# An antibody Fv at a helical face of a STAS/SEC14 protein

Let us begin with a glutamate. It sat on a helix of our target, a STAS/SEC14 domain-containing protein from Paenibacillus, with the heavy-chain loops of an antibody Fv gathered around it. All structures and effects on binding here were computed, and none has been tested by experiment.

Here was the target: MAIVLDESAWPLVTINLGDQFDRETVDEYIAYWEKLLAGKTRFGIMMIQKGERGERPDREVTKLYMDWCKSHKEQISRSCAGIAVVTASSKLLALYKPVTALSTKKVYGCPGNVFAGEAEAQEWLGALLQKNQ

And here was the starting Fv: VH: EVQLVESGGGLVQPGGSLRLSCAASGFTFSSKNMNWVRQAPGKGLEWVSWIGSSGIITYYADSVKGRFTISRDNAKNSLSLQMNSLRDEDTAVYYCARIPLEKSNKAMSVWGQGTTVTVSS VL: DIQMTQSPSSVSASVGDRVTITCRASQGIYNPRAWYQQKPGKAPKFLIYAISNLASGVPSRFSGSGSGTDFTLTISSLQPEDFATYYCLQKRPPLFTFGGGTKVEIK

Structure prediction before any mutation:
């Protein structure tokens, strides 16, 4: 159940939160956000989501994460060039494509997009990282 | 039965090293964030270190930063604390602990019995 | 670093007394807060999480309250088994800070 955090292609960060968004995952993910923001450099996030999740998170855990995002939105918008969701699921692509840009901007203050493959996501994030030095 | 069992404590001279281990059983260790907490004789609790479930993200109290290393082996359900450059003030009982603060009782706090580290010349 | 100021450091009380213990955190926005009980030679026992929620098996004479940087533990009617040291805890993931402890002793 551990999350996957891959910085080997910095400033591109690849994240997979696994199959649950529970309190343990949120605590670790917030800790990771704080590490990223403390670095004071720009980065892009590629978020891997392979399929539909079976379980919905606890309302309290979701509120904790969203409250953290609200209080750090300005810091996030300065450091995060964009968030690209990657999923091979045609169902998730159709579901997310129309809403991802607005929801990412609302929560994180940065551009958002969804892609079927990692190569497209990497190109999109690369362009954003070059634009807003 | 949910259980944490520490080992590896002992007597060591200042400047020495020890490695503490913690064996976990009765819960899904690989999905839990873990802590080391210590208590010097006659003193209060002091948080020492935290490690995320992935083992990638670690944090340390300022008093041990640069000297202690927390790690985990999820395949073996084990947590470790490598302690280097030990000082007299590191003398304490060391607990491994799961410290959840969420409202679910199933995520209850779990502490081991502790292992004693004595740093003495 | 987050600092916790816990008061009093000790209290001498009789069975049946009401005991109140206070913690003040240096910072604590969005951080859950907890209380632990510890008896000599034992690992700490979880009492209260998320400011006011009783852990499983904790008697109703224990209660927690607080807001902002201040929070309290109250024992409404002290029992013989309640003589112990109490610690507050603040968590700002991933960091934890314990208060200095309050020893509740038999008068």
């Amino acid at each position: 159940m551990a999350i996957v955090l891959d910085e080997s292609a910095w400033p591109l960060v690849t994240i997979n939160l696994g199959d649950q968004f529970d309190r343990e995952t949120v605590d670790e993910y917030i800790a990771y956000w704080e590490k990223l923001l403390a670095g004071k450099t720009r980065f892009g996030i590629m978020m891997i989501q392979k399929g539909e999740r079976g379980e919905r998170p606890d309302r309290e855990v979701t509120k904790l994460y969203m409250d953290w995002c609200k209080s750090h939105k300005e810091q996030i918008s300065r450091s995060c060039a964009g968030i690209a969701v990657v999923t091979a699921s045609s169902k998730l692509l159709a579901l997310y494509k129309p809403v991802t840009a607005l929801s990412t901007k609302k929560v994180y203050g940065c551009p958002g997009n969804v892609f079927a493959g990692e190569a497209e996501a990497q190109e999109w994030l690369g362009a954003l990282l070059q634009k807003n030095q | 039965e949910v259980q944490l069992v520490e080992s590896g404590g002992g007597l060591v001279q200042p400047g020495g090293s020890l490695r503490l281990s913690c064996a976990a059983s009765g819960f899904t260790f690989s999905s839990k964030n873990m802590n080391w907490v210590r208590q010097a004789p006659g003193k209060g609790l002091e948080w020492v270190s935290w490690i995320g479930s992935s083992g990638i993200i670690t944090y340390y109290a300022d008093s041990v930063k640069g000297r202690f290393t927390i790690s985990r082996d999820n395949a073996k359900n084990s947590l470790s604390l490598q302690m280097n450059s030990l000082r007299d003030e590191d003398t304490a009982v060391y607990y491994c602990a799961r410290i959840p603060l969420e409202k679910s009782n199933k995520a209850m706090s779990v502490w081991g019995q502790g292992t004693t580290v004595t740093v003495s010349s | 670093d987050i600092q916790m100021t816990q008061s009093p450091s000790s209290v001498s009380a009789s069975v049946g007394d009401r005991v109140t213990i206070t913690c003040r955190a240096s910072q604590g926005i969005y951080n859950p807060r907890a209380w632990y009980q510890q008896k000599p030679g034992k690992a700490p026992k979880f009492l209260i999480y998320a400011i006011s929620n009783l852990a499983s098996g904790v008697p109703s004479r224990f209660s927690g309250s607080g807001s902002g940087t201040d929070f309290t533990l109250t024992i409404s009617s002290l029992q013989p088994e309640d003589f112990a040291t109490y610690y507050c805890l603040q968590k700002r993931p991933p960091l934890f800070t314990f208060g200095g402890g309050t020893k509740v002793e038999i008068k």

Numbering ran sequentially along each chain, which made our glutamate target E24. It formed a salt bridge with VH R98 and hydrogen bonds with VH N33. Nearby, target E28 was hydrogen-bonded to VH S53 and S54, target D27 paired with VL K91, and target R23 met both chains. Alongside these charges, CDR-H2 covered a more hydrophobic patch made of target L5, A31 and Y32.

Each mutant was made from, and compared with, the parent sequence, meaning the best design up to that point.

## The heavy-chain loops

We start in CDR-H3 with VH E102W, for which predicted affinity was lower. The glutamate had rested against target R23, although it also lay near the like charge of target E24. The tryptophan mutant could not be placed reliably, so we can only infer that an acid near the arginine was worth more than an aromatic ring.

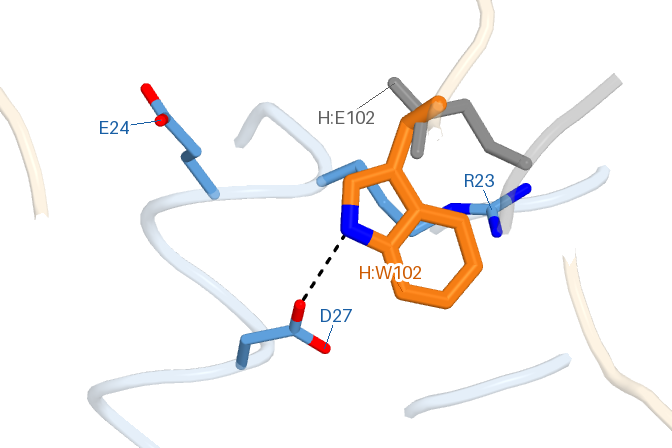
VH E102W is shown with the old side chain in gray, the new one in orange, and target R23, E24 and D27 in blue. In every panel, a dashed line is a polar contact in that particular model; a bond that most other predictions lack is treated as absent in the text.

In CDR-H2, VH I57Y was predicted to be strongly deleterious. Isoleucine had nestled against target L5, A31 and Y32, while tyrosine gave no trustworthy arrangement of the complex. A plausible reading is that a long, rigid ring needed more room than this patch offered.

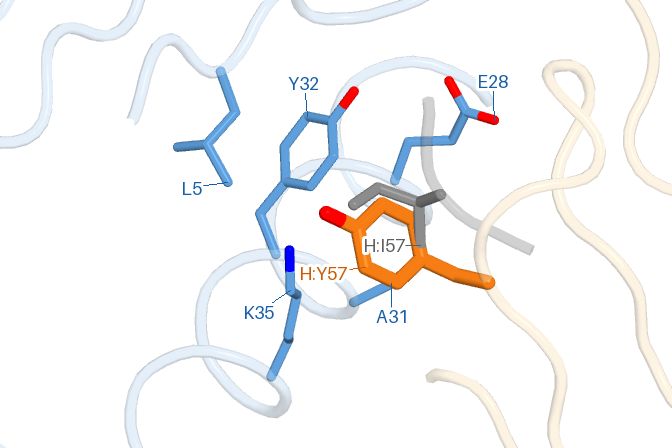
VH I57Y is shown with target L5, E28, A31, Y32 and K35.

VH R98H left predicted binding about the same. Histidine still touched target E24, but the arginine's salt bridge was gone. Meanwhile, VH N33 gained a hydrogen bond to target E24, and VH E102 gained one to the backbone of target R23. These may have offset the loss. The parent sequence kept its arginine.

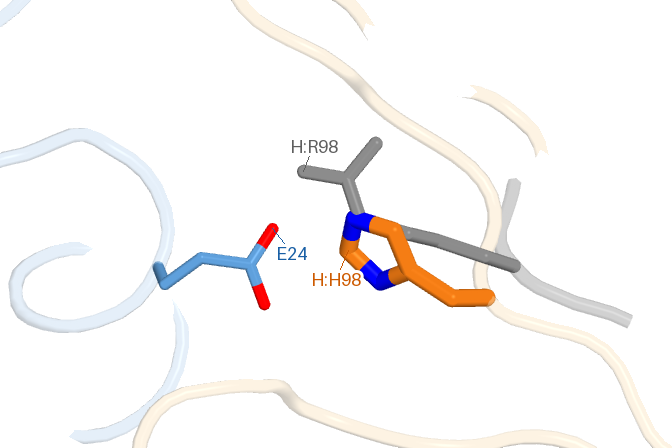
VH R98H appears beside target E24.

For VH N33F, in CDR-H1, the predicted effect was negative. Asparagine had been hydrogen-bonded to target E24, with the backbone of each residue taking part. The mutant's binding geometry remained uncertain, but a phenylalanine side chain has no donor or acceptor to match an amide, and it probably suited this polar spot poorly.

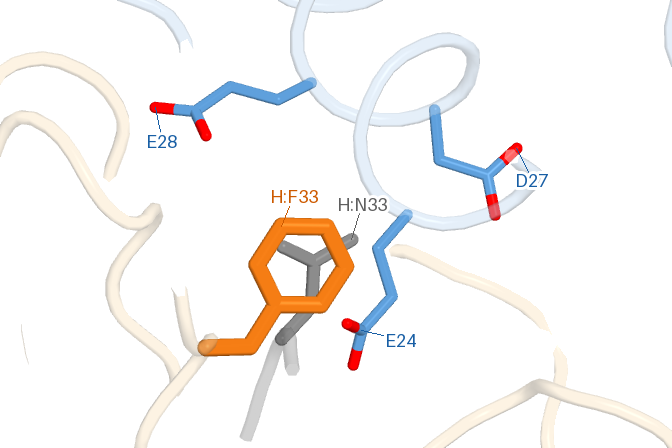
VH N33F is drawn with target E24, D27 and E28.

Predicted binding was weaker with VH I56N. This CDR-H2 isoleucine had leaned on target L5, one aliphatic side chain against another. No dependable model of the new contacts emerged, though a polar amide would be expected to make a poorer partner for leucine. The starting design remained the parent sequence.

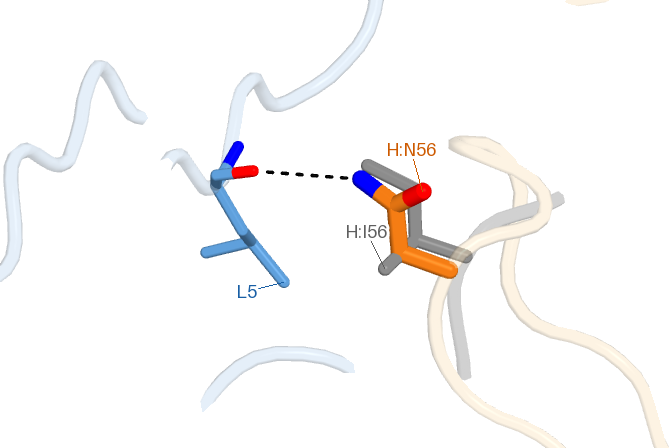
VH I56N appears beside target L5.

Back in CDR-H3, VH A107N was predicted to be beneficial, and this mutant became the parent sequence. Neither alanine nor asparagine kept up any contact with the target, so the contacts did not explain the gain. An influence on the shape of the loop is possible, but that is conjecture.

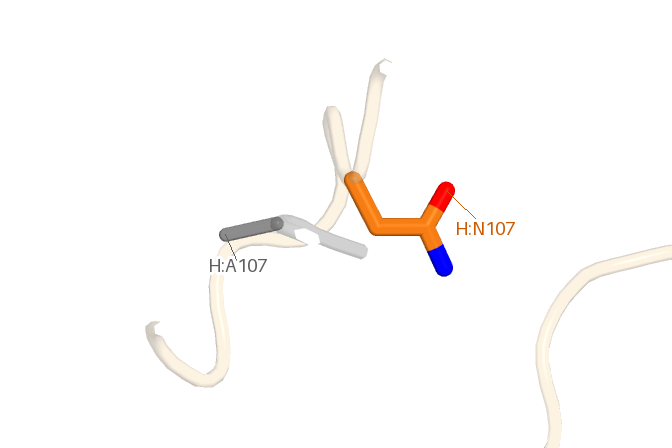
VH A107N is shown with no target residue near enough to draw.

## CDR-L3 and CDR-H2 along the helix

Now we cross to the light chain, where VL P93K was predicted to be neutral. The CDR-L3 proline had lain against target D27. You might expect lysine to pair with that aspartate, but it settled against target I30 instead. One contact apparently stood in for another, and the substitution was not carried forward.

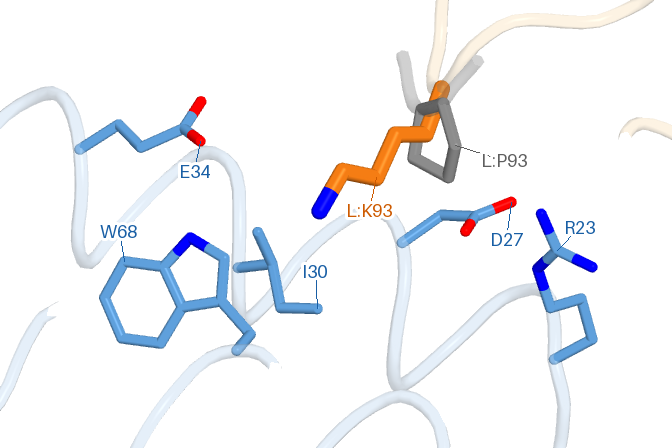
VL P93K is shown with target R23, D27, I30, E34 and W68.

With VH I57V, predicted affinity was higher, and valine joined VH N107 in the parent sequence. Just before this substitution, the isoleucine touched target A31, Y32 and K35. Valine kept target A31 and Y32 and let go of the lysine, while VL P94 came into contact with target A31. Recall the tyrosine at this position: together, the results suggest a tight space, where a smaller branched side chain let the neighboring loop settle closer.

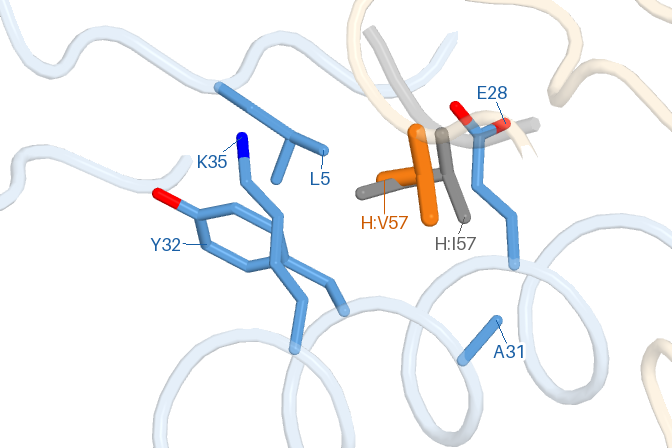
VH I57V is drawn with target L5, E28, A31, Y32 and K35.

The predicted effect of VL P93F was strongly negative. Proline had contacted target D27, whereas with phenylalanine the complex could not be modeled with any certainty. Since lysine had been tolerated here, losing proline's rigidity seems an insufficient explanation. The bulk of the aromatic ring is the likelier cause.

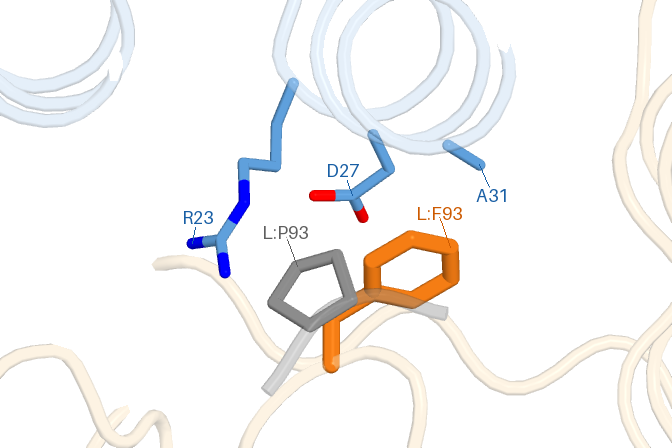
VL P93F appears with target R23, D27 and A31.

## The light-chain edge

In CDR-L1, VL P32E gave stronger predicted binding and was carried forward. Proline had only grazed target R23, while glutamate formed a salt bridge with it. Notice that this arginine sat in a largely acidic stretch of helix. The gain probably came from matching the particular charge that this position faced.

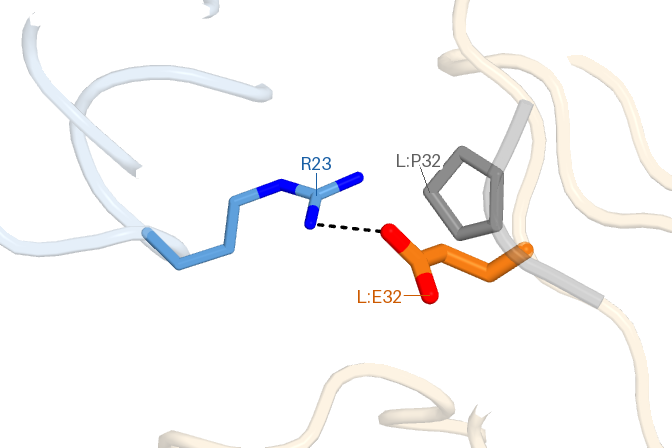
VL P32E is shown beside target R23.

VL P93F was then made in this new parent sequence, and predicted affinity was lower, by a smaller margin than before. This time we could see the contacts. The ring touched target D27, as proline had, and reached target A31, which VL P94 no longer touched. VH Y59 lost its hydrogen bonds to the backbone of target A31 and K35 and bonded to target E34 instead, while VH I56 picked up target Y32. The ring seems to have gained its contact at the expense of its neighbors, and proline stayed.

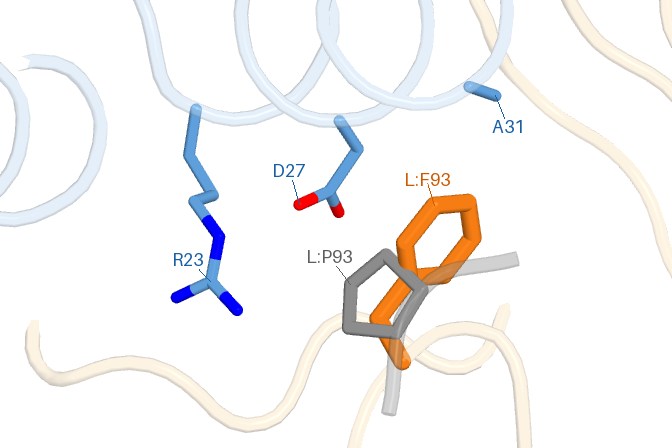
VL P93F is drawn with target R23, D27 and A31.

One residue along, VL P94A made little difference to predicted binding. Proline had sat against target A31, which alanine merely brushed, and VL P93 gained a contact with target I30. That may have balanced the exchange. The parent sequence was unchanged.

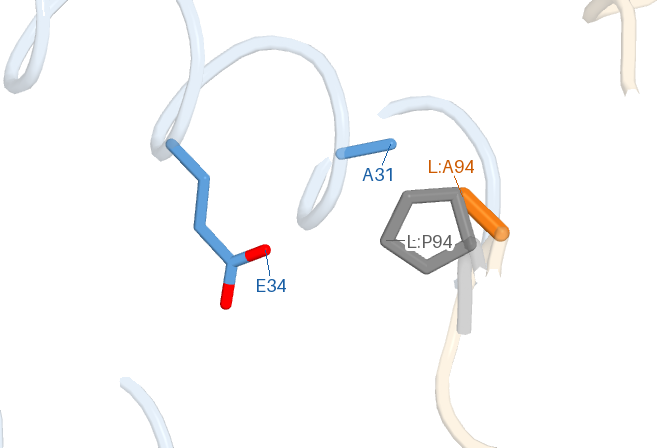
VL P94A appears with target A31 and E34.

## The flanks of the site

Returning to CDR-H2, we come to VH I56Y, which was predicted to be deleterious. Tyrosine preserved the isoleucine's contact with target L5 and extended to target E7, so reaching more of the target was not enough. Taken with the asparagine mutant, this suggests a preference for a compact aliphatic side chain beside the leucine.

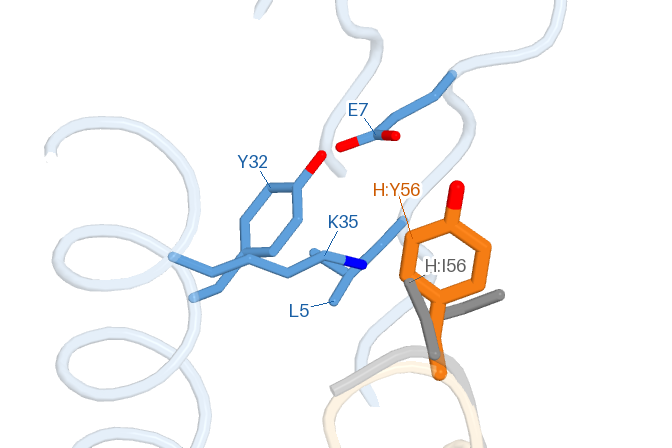
VH I56Y is shown with target L5, E7, Y32 and K35.

For VL P93V, the predicted effect was neutral, and proline was retained. Valine held on to target D27 and added target I30, without evident benefit. Proline, lysine and valine had thus all been acceptable at a position where phenylalanine was twice disfavored, which points to a limit on shape more than a need for one chemistry.

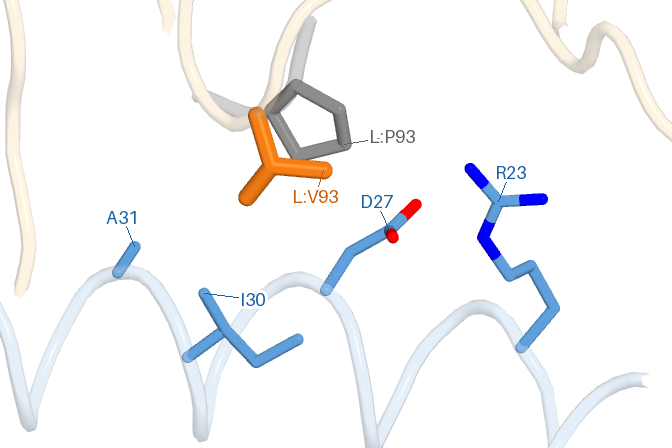
VL P93V is drawn with target R23, D27, I30 and A31.

## The interface as a whole

The best design overall was VH I57V + VH A107N + VL P32E. Its predicted binding was far stronger than that of the start, and its interface was modeled with confidence.

Here was its sequence: VH: EVQLVESGGGLVQPGGSLRLSCAASGFTFSSKNMNWVRQAPGKGLEWVSWIGSSGIVTYYADSVKGRFTISRDNAKNSLSLQMNSLRDEDTAVYYCARIPLEKSNKNMSVWGQGTTVTVSS VL: DIQMTQSPSSVSASVGDRVTITCRASQGIYNERAWYQQKPGKAPKFLIYAISNLASGVPSRFSGSGSGTDFTLTISSLQPEDFATYYCLQKRPPLFTFGGGTKVEIK

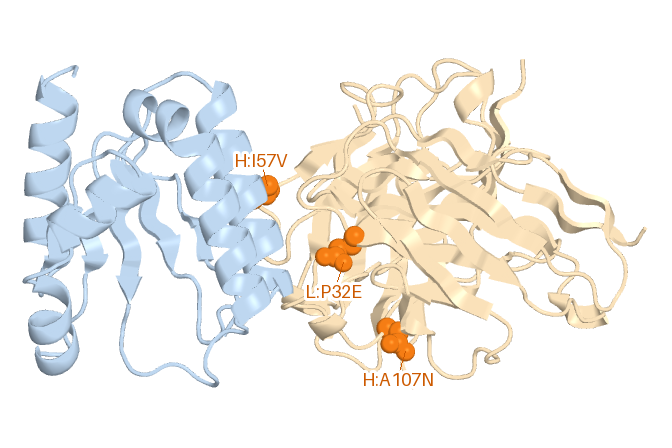
The whole final complex is shown with the target in pale blue, the Fv in pale orange, and the side chains that differ from the start as orange spheres.

So what did this target want from a binder? At the charged stretch of the helix, the predictions favored complementary partners: acids at VL 32 and VH 102 for target R23, and a small hydrogen-bonding residue at VH 33 for target E24. The best design also kept VL K91 against target D27 and the serines at VH 53 and 54 against target E28, although these were never varied. VH 98 accepted arginine or histidine, and VH 107 did better with asparagine than alanine, for reasons the contacts left open.

At the hydrophobic patch, the predictions favored modest, branched aliphatic side chains: isoleucine at VH 56 for target L5, and valine at VH 57 for target A31 and Y32. VH W50, VH Y59 and VL P94 completed the surroundings of target A31.

As for what to avoid, the predictions argued against a polar amide at VH 56 and against new aromatic rings at VH 33, 56, 57 and 102 or at VL 93. On this surface, they favored matched charges and side chains compact enough to leave their neighbors in place.